How does a protein grip a surface that mixes charge with grease? The site here, on a branched-chain amino acid ABC transporter from Neisseria (possibly just one domain of it), is mostly helical, with acidic and basic side chains set among hydrophobic ones. A binder has to cover the nonpolar parts while finding partners for any charges it shields from water. Every structure and outcome below is a model's prediction, plausible but untested by experiment.

Target sequence: MPNAYEEYQTALRQIDELMAYLRSHQSPACALAEEEDAVLIRLADWKTDLRPQHRAAMLEIGRYYQRYIESGGQS

Starting nanobody: QVQLVESGGGLVQPGGSLRLSCAASGFTLSKFGNYWVRQAPGKGPEWLSHMNRAGDLIKYTDSVKGRFTISRDNAKNTLYLQMNSLKPDDTAVYYCVAEDVFESGLYYWGQGTQVTVSS

This is the structural model for those sequences.
């Protein structure tokens, strides 16, 4: 099992990748852009203030990463 | 106790303006994501605007872009919604919402304030 600090370092990297992806792929004209906007706003707060004890947030970051990075490039 | 209290609603003519306030007590608004949400009769809730904790990233739903402005005064622990060019379709109860972005699913809601836009 990776230790809490390894999980935290992974989450920090995932935040950067997610923000880069969502900034480059947002559509100005669709309902999905509103959902993507909400995710981007949360990622900005996480990039600034995420700490290793924020395990629920790290899990949520991982779920967004799976959705947008691991799955989004396949559809 | 944790509380959000909206004020500033009322009756206004089309084309008019209102400024809503949301005073927070028992917690610091700038430690949370902040939203304005409205619910009109016969409709589901509509999430109008979102501000991050730092206040430097703000988003609006399309129906209010260019007409509504979210802002926050951290010294007064108060969130605002400036509403301009009001239309009858803006008639709704308006809620202030705070999200703990580190505790998924944790939201605090105010009681709401009624806005009625009618000639």
């Amino acid at each position: 099992m990776p230790n809490a600090y390894e999980e935290y370092q992974t989450a920090l990297r995932q935040i950067d990748e997610l923000m880069a992806y969502l900034r480059s792929h947002q559509s100005p004209a669709c309902a999905l852009a509103e959902e993507e906007d909400a995710v981007l706003i949360r990622l900005a707060d996480w990039k600034t203030d995420l700490r290793p004890q924020h395990r629920a947030a790290m899990l949520e970051i991982g779920r967004y990463y799976q959705r947008y990075i691991e799955s989004g490039g396949q559809s | 106790q944790v509380q959000l209290v909206e004020s500033g609603g009322g009756l206004v003519q089309p084309g008019g303006s209102l400024r809503l306030s949301c005073a927070a007590s028992g917690f610091t608004l700038s430690k949370f994501g902040n939203y304005w949400v409205r619910q009109a009769p016969g409709k589901g809730p509509e999430w109008l605007s979102h501000m991050n904790r730092a206040g430097d990233l703000i988003k609006y739903t399309d129906s209010v872009k260019g007409r509504f402005t979210i802002s926050r005064d951290n010294a007064k622990n108060t969130l605002y919604l400036q509403m301009n060019s009001l239309k009858p379709d803006d008639t709704a109860v308006y809620y202030c919402v705070a999200e703990d972005v580190f505790e998924s699913g944790l939201y605090y809601w105010g009681q709401g304030t009624q806005v009625t836009v009618s000639s």

Residues are numbered sequentially along each chain, not by an antibody scheme. At the start, the nanobody's CDR2 loop lies along the target's Asp37, Ile41, Asp45 and Asp49, while CDR3 reaches Arg42, Trp46 and His54. Each step makes substitutions in the running best nanobody and is compared with it.

Q: What do Arg53Lys in CDR2 and Val101Arg in CDR3 do?

A: The score is essentially unchanged, so the starting design stays. Lys53 preserves the salt bridge to the target's Asp49. Arg101 adds one to the target's Asp45 but sits near the positive Arg42, so attraction and repulsion may cancel.

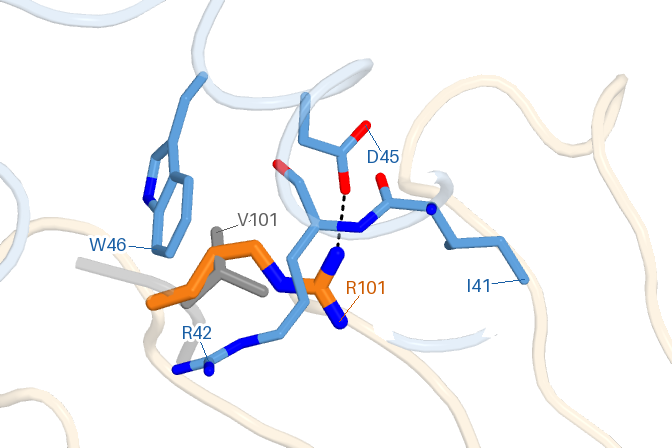
Val101Arg beside the target's Ile41, Arg42, Asp45 and Trp46, with the old side chain gray, the new one orange and target residues blue. Here and below, any dashes link polar atoms that lie close in one sampled model; the discussion ignores those that don't recur across predictions.

Q: What about Arg53Tyr with Lys59His, both in CDR2?

A: The pair is inferior by the score and is dropped. The original residues form salt bridges with the target's Asp49 and Asp37, respectively. The model cannot place the variant reliably, so there are no new contacts to explain the result.

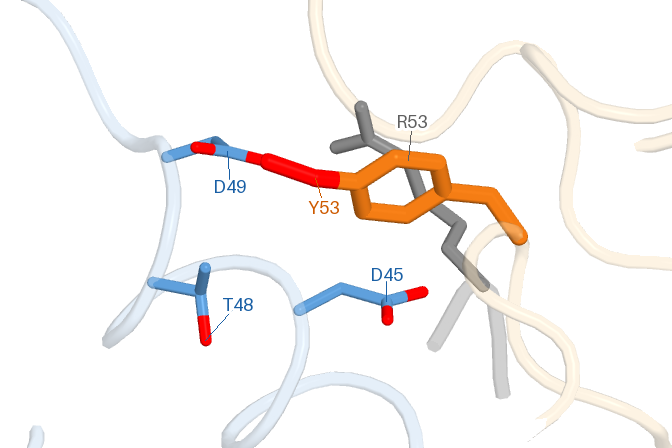
Arg53Tyr with the target's Asp45, Thr48 and Asp49.

Q: How does Gly33His in CDR1 fare?

A: It brings a predicted loss and is not kept. Gly33 has no lasting contact with the target, and the histidine variant settles into no dependable binding position. Why it fares poorly in this design is unclear.

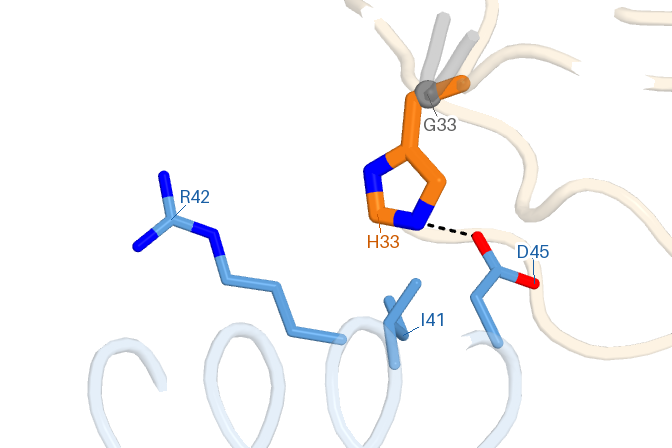
Gly33His near the target's Ile41, Arg42 and Asp45.

Q: What happens with Asn52Ser and Arg53Asp in CDR2?

A: The result is inferior by the score, and the starting design remains. Asn52 only grazes the target, whereas Arg53 lies against its Asp45 and Asp49. An aspartate there would plausibly be repelled by both, though the variant's placement is uncertain and the serine may contribute.

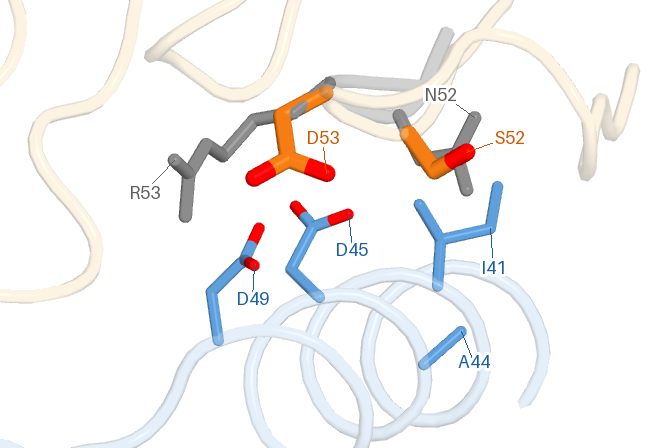
Arg53Asp and Asn52Ser with the target's Ile41, Ala44, Asp45 and Asp49.

Q: And His50Met with Lys59His in CDR2?

A: A predicted loss rules this pair out. His50 rests against the target's Ala38 and Ile41, and Lys59 against Asp37 and Ile41, but no trustworthy arrangement emerges for their replacements. Both variants containing His59 have lost, which casts suspicion on it without isolating it.

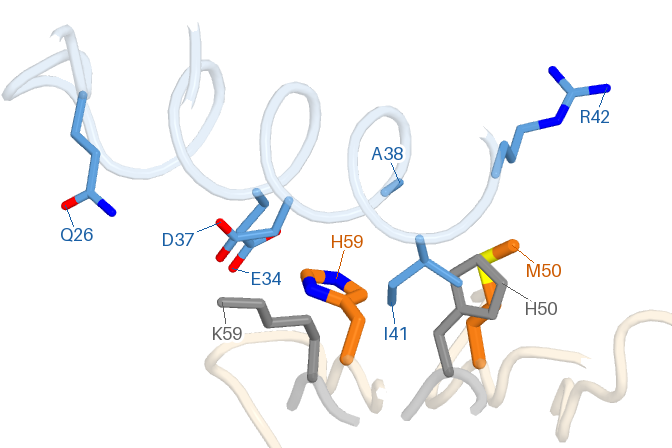
Lys59His and His50Met with the target's Gln26, Glu34, Asp37, Ala38, Ile41 and Arg42.

Q: What comes of Arg53Phe with Lys59Val?

A: This design is superior by the score and becomes the running best. Two salt bridges go, yet Phe53 still covers the target's Asp45 and Asp49 and keeps the backbone hydrogen bond to Asp45, while Val59 still meets Asp37 and Ile41. The binder's Lys31 takes over the bridge to Asp49, and its Asp62 reaches the target's Cys30 and Glu34. Exposed salt bridges often contribute little, so nonpolar cover may be the better bargain, though the credit cannot be divided.

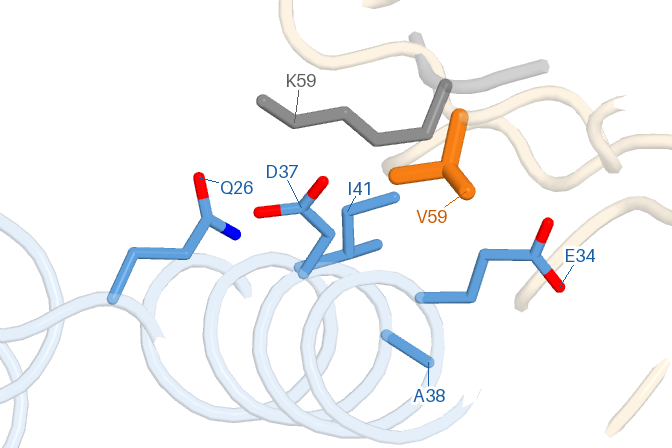
Lys59Val with the target's Gln26, Glu34, Asp37, Ala38 and Ile41.

Q: Where do Leu57Ile in CDR2 and Phe102Trp in CDR3 lead?

A: They lead to a predicted loss, and neither is carried forward. Ile57 touches the target's Ile41 as leucine does. Trp102 retains phenylalanine's contacts with the target's Trp46, Asp49, Leu50 and His54 and adds Ala57. Elsewhere, the binder gains contacts with Ala38 and Arg42 but loses its Asp62 hydrogen bond to Glu34. These mixed changes offer no clear cause.

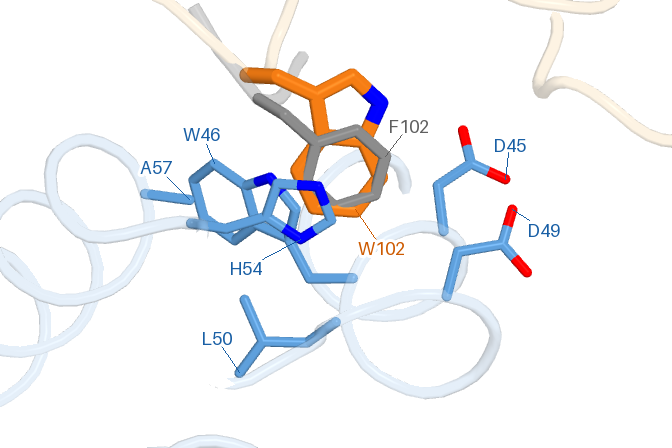
Phe102Trp with the target's Asp45, Trp46, Asp49, Leu50, His54 and Ala57.

Q: What is the effect of His50Gly and Ile58Val in CDR2?

A: The score is about level, and the running best stands. Both smaller residues draw away from the target's Ile41, and the nanobody shifts. Its Asp62 contacts disappear, while its Val101 settles against the target's Trp46 and its Tyr107 hydrogen-bonds to Arg42. The shift may compensate, suggesting that His50 is not essential.

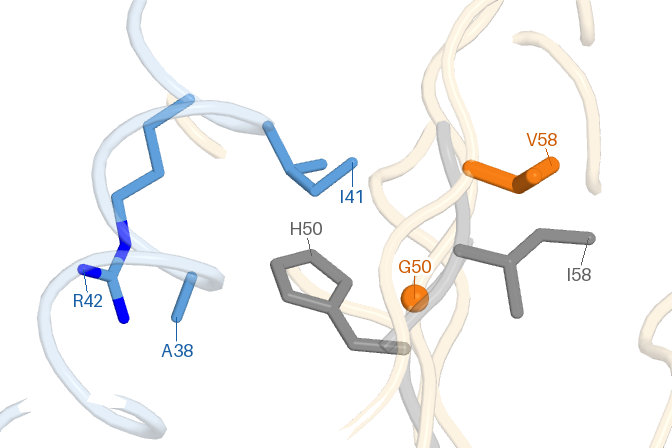
His50Gly and Ile58Val with the target's Ala38, Ile41 and Arg42.

Q: How do Phe53Val and Phe102Trp do together?

A: They are far inferior by the score and are discarded. The model finds no convincing way to dock this variant. Valine may be too short to replace the ring over the target's Asp45 and Asp49, but the tryptophan's share is unknown.

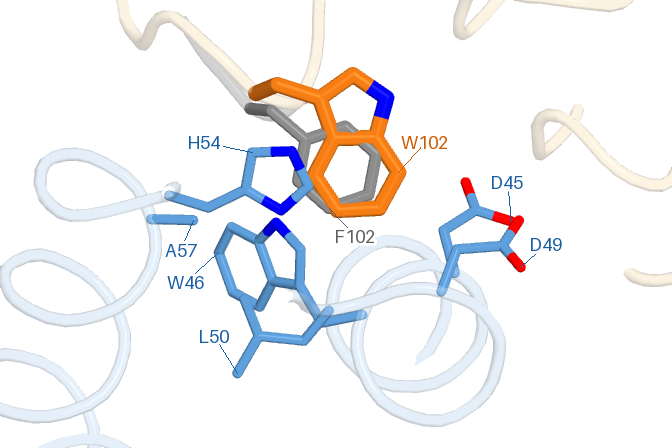
Phe102Trp shown with the target's Asp45, Trp46, Asp49, Leu50, His54 and Ala57.

Q: What about Leu57Lys with Val101Leu?

A: The outcome is a predicted loss, so both are left behind. Leu57 leans on the target's Ile41, and the backbone of Val101 hydrogen-bonds to its Trp46. A charge beside that isoleucine could be costly, but the variant's position is too uncertain to tell.

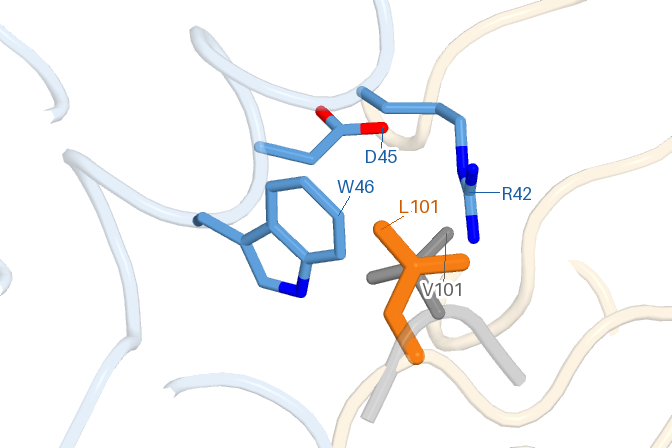
Val101Leu with the target's Arg42, Asp45 and Trp46.

Q: What does Val101Ile do alone?

A: It gives a predicted gain and joins the running best. The backbone hydrogen bond to the target's Trp46 remains, and the side chain now rests against Asp45 and Trp46. Isoleucine keeps valine's branching near the backbone and adds one carbon, which probably fills a small gap.

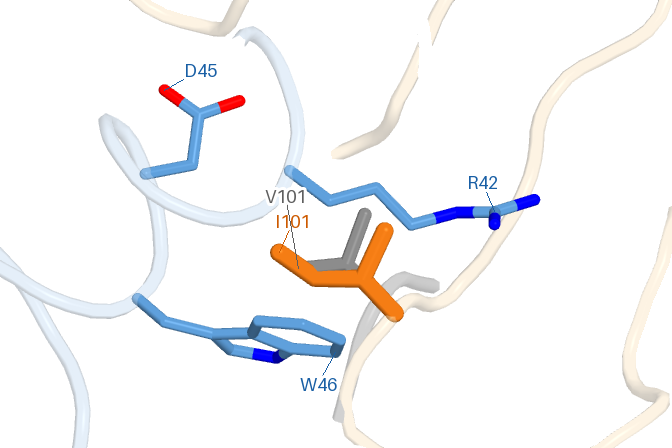
Val101Ile with the target's Arg42, Asp45 and Trp46.

Q: And Phe102Gln at the next position?

A: Glutamine is inferior by the score, so phenylalanine stays. Gln102 hydrogen-bonds to the target's Trp46 and the backbone of Asp49 and still touches His54, but gives up the ring's close fit against Trp46, Asp49 and Leu50. This patch appears to value broad nonpolar contact above extra hydrogen bonds.

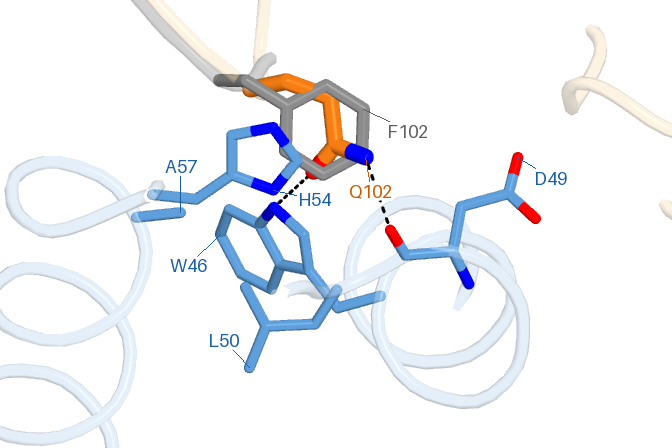
Phe102Gln with the target's Trp46, Asp49, Leu50, His54 and Ala57.

Q: What follows from Ile101Ser and Ser104Thr in CDR3?

A: A large predicted loss follows, and the pair is dropped. No reliable complex is modelled. Ser104 only brushes the target's Ala56, so removing isoleucine's bulk from Trp46 is the likelier cause, although the two are not tested separately.

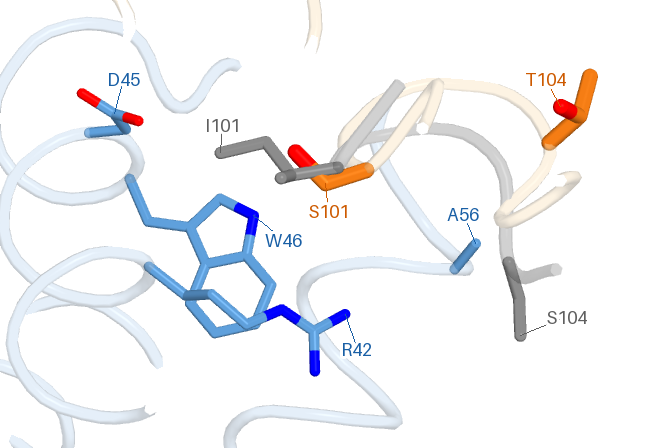
Ile101Ser and Ser104Thr with the target's Arg42, Asp45, Trp46 and Ala56.

Q: What happens when Gly33His is combined with Phe102Trp?

A: The combination is far superior by the score and becomes the running best. Where glycine offered no side chain, His33 lies against the target's Ile41, Arg42 and Asp45 and hydrogen-bonds to Asp45. Trp102 extends the aromatic contact to the target's Ala57. The binder's Asn52 and Ser104 gain hydrogen bonds to Asp45 and Glu60, respectively, while Phe53 lets go of Asp49 and Ile101 of Asp45. Both substitutions appeared in earlier losses, so their value seems to depend on each other or on the surrounding residues.

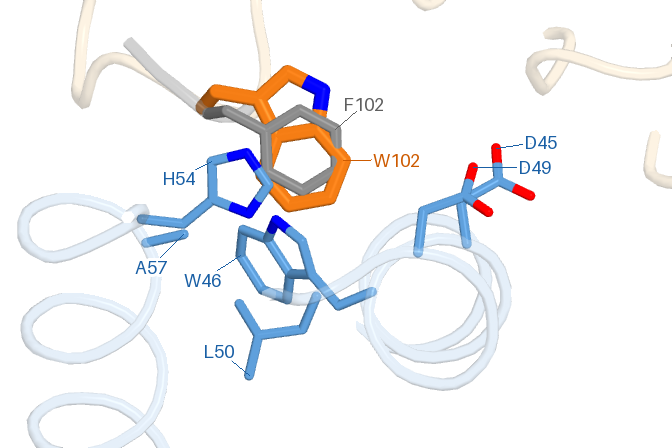
Phe102Trp among the target's Asp45, Trp46, Asp49, Leu50, His54 and Ala57.

Q: How do Asn52Asp in CDR2 and Glu99Tyr in CDR3 fare?

A: They produce a large predicted loss and are not kept. The variant has no dependable placement, but chemistry suggests two problems. Asp52 puts a negative charge where asparagine hydrogen-bonds to the target's Asp45, and tyrosine cannot reproduce Glu99's salt bridge to the target's Arg42.

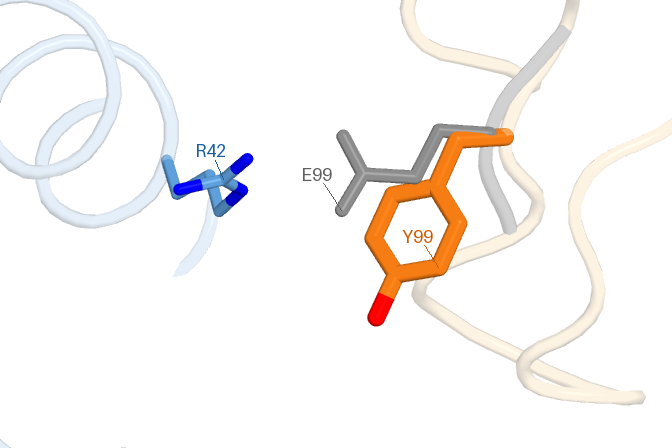
Glu99Tyr near the target's Arg42, with the variant laid onto the earlier design's pose.

Q: What does Phe53Lys do by itself?

A: It is far inferior by the score, so Phe53 stays. Lysine keeps the backbone hydrogen bond to the target's Asp45 and forms a salt bridge with Asp49, but no longer lies snugly against Asp45. In this design, the ring's cover seems worth much more than the charge pair.

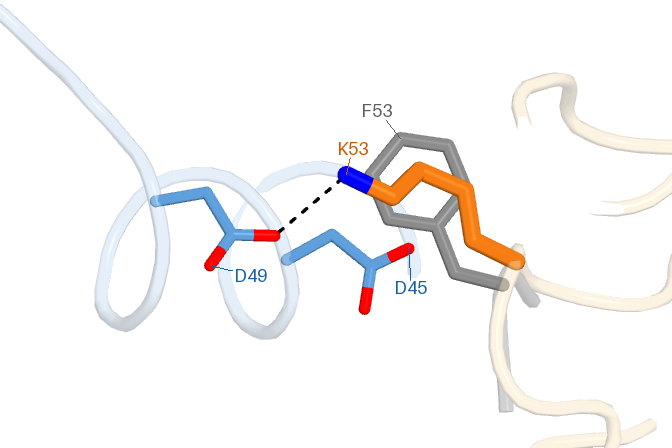
Phe53Lys with the target's Asp45 and Asp49.

Q: What about Phe53Arg with Glu99Asp?

A: The pair brings a large predicted loss and is set aside. Arginine removes the ring from the target's Asp45, and the shorter aspartate may struggle to reach its Arg42. The model cannot position the variant with confidence, so both explanations are tentative.

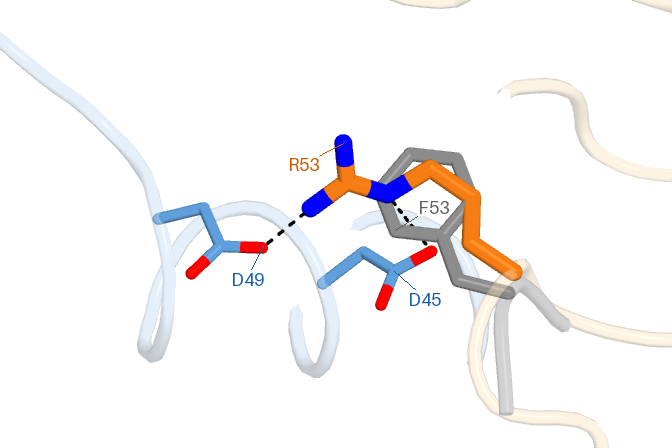
Phe53Arg with the target's Asp45 and Asp49.

The best design overall carries Gly33His, Arg53Phe, Lys59Val, Val101Ile and Phe102Trp. It is far superior to the start by the score, and its interface is predicted with confidence.

Final nanobody: QVQLVESGGGLVQPGGSLRLSCAASGFTLSKFHNYWVRQAPGKGPEWLSHMNFAGDLIVYTDSVKGRFTISRDNAKNTLYLQMNSLKPDDTAVYYCVAEDIWESGLYYWGQGTQVTVSS

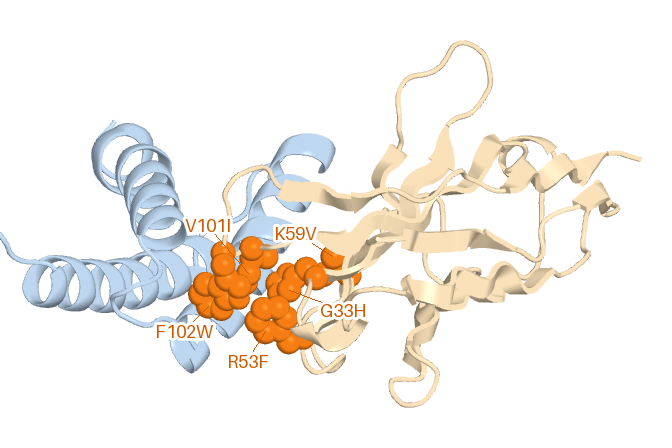
The whole final complex, with the target pale blue, the binder pale orange and the side chains that differ from the start as orange spheres.

So what does this target want? The predictions favor nonpolar cover interspersed with well-placed polar partners. On the binder, that means a large aromatic at 102 against the target's Trp46, Leu50 and His54, isoleucine at 101 beside Trp46, and phenylalanine at 53 over Asp45. Leu57 and Val59 supply aliphatic contact with the target's Ile41.

Among polar contacts, the favored design gives the target's Asp45 hydrogen bonds from His33 and Asn52, with the histidine's benefit seen only alongside Trp102 and the earlier substitutions. The target's Arg42 pairs with Glu99 and Tyr35, while Thr61 and Ser104 hydrogen-bond to the target's Glu34 and Glu60, respectively.

The predictions argue against trading the rings at 53 and 102 for lysine and glutamine, even though new polar bonds appear. Less certainly, because the evidence comes from paired substitutions, they discourage acids at 52 or 53, histidine at 59, lysine at 57, serine at 101 and replacing Glu99.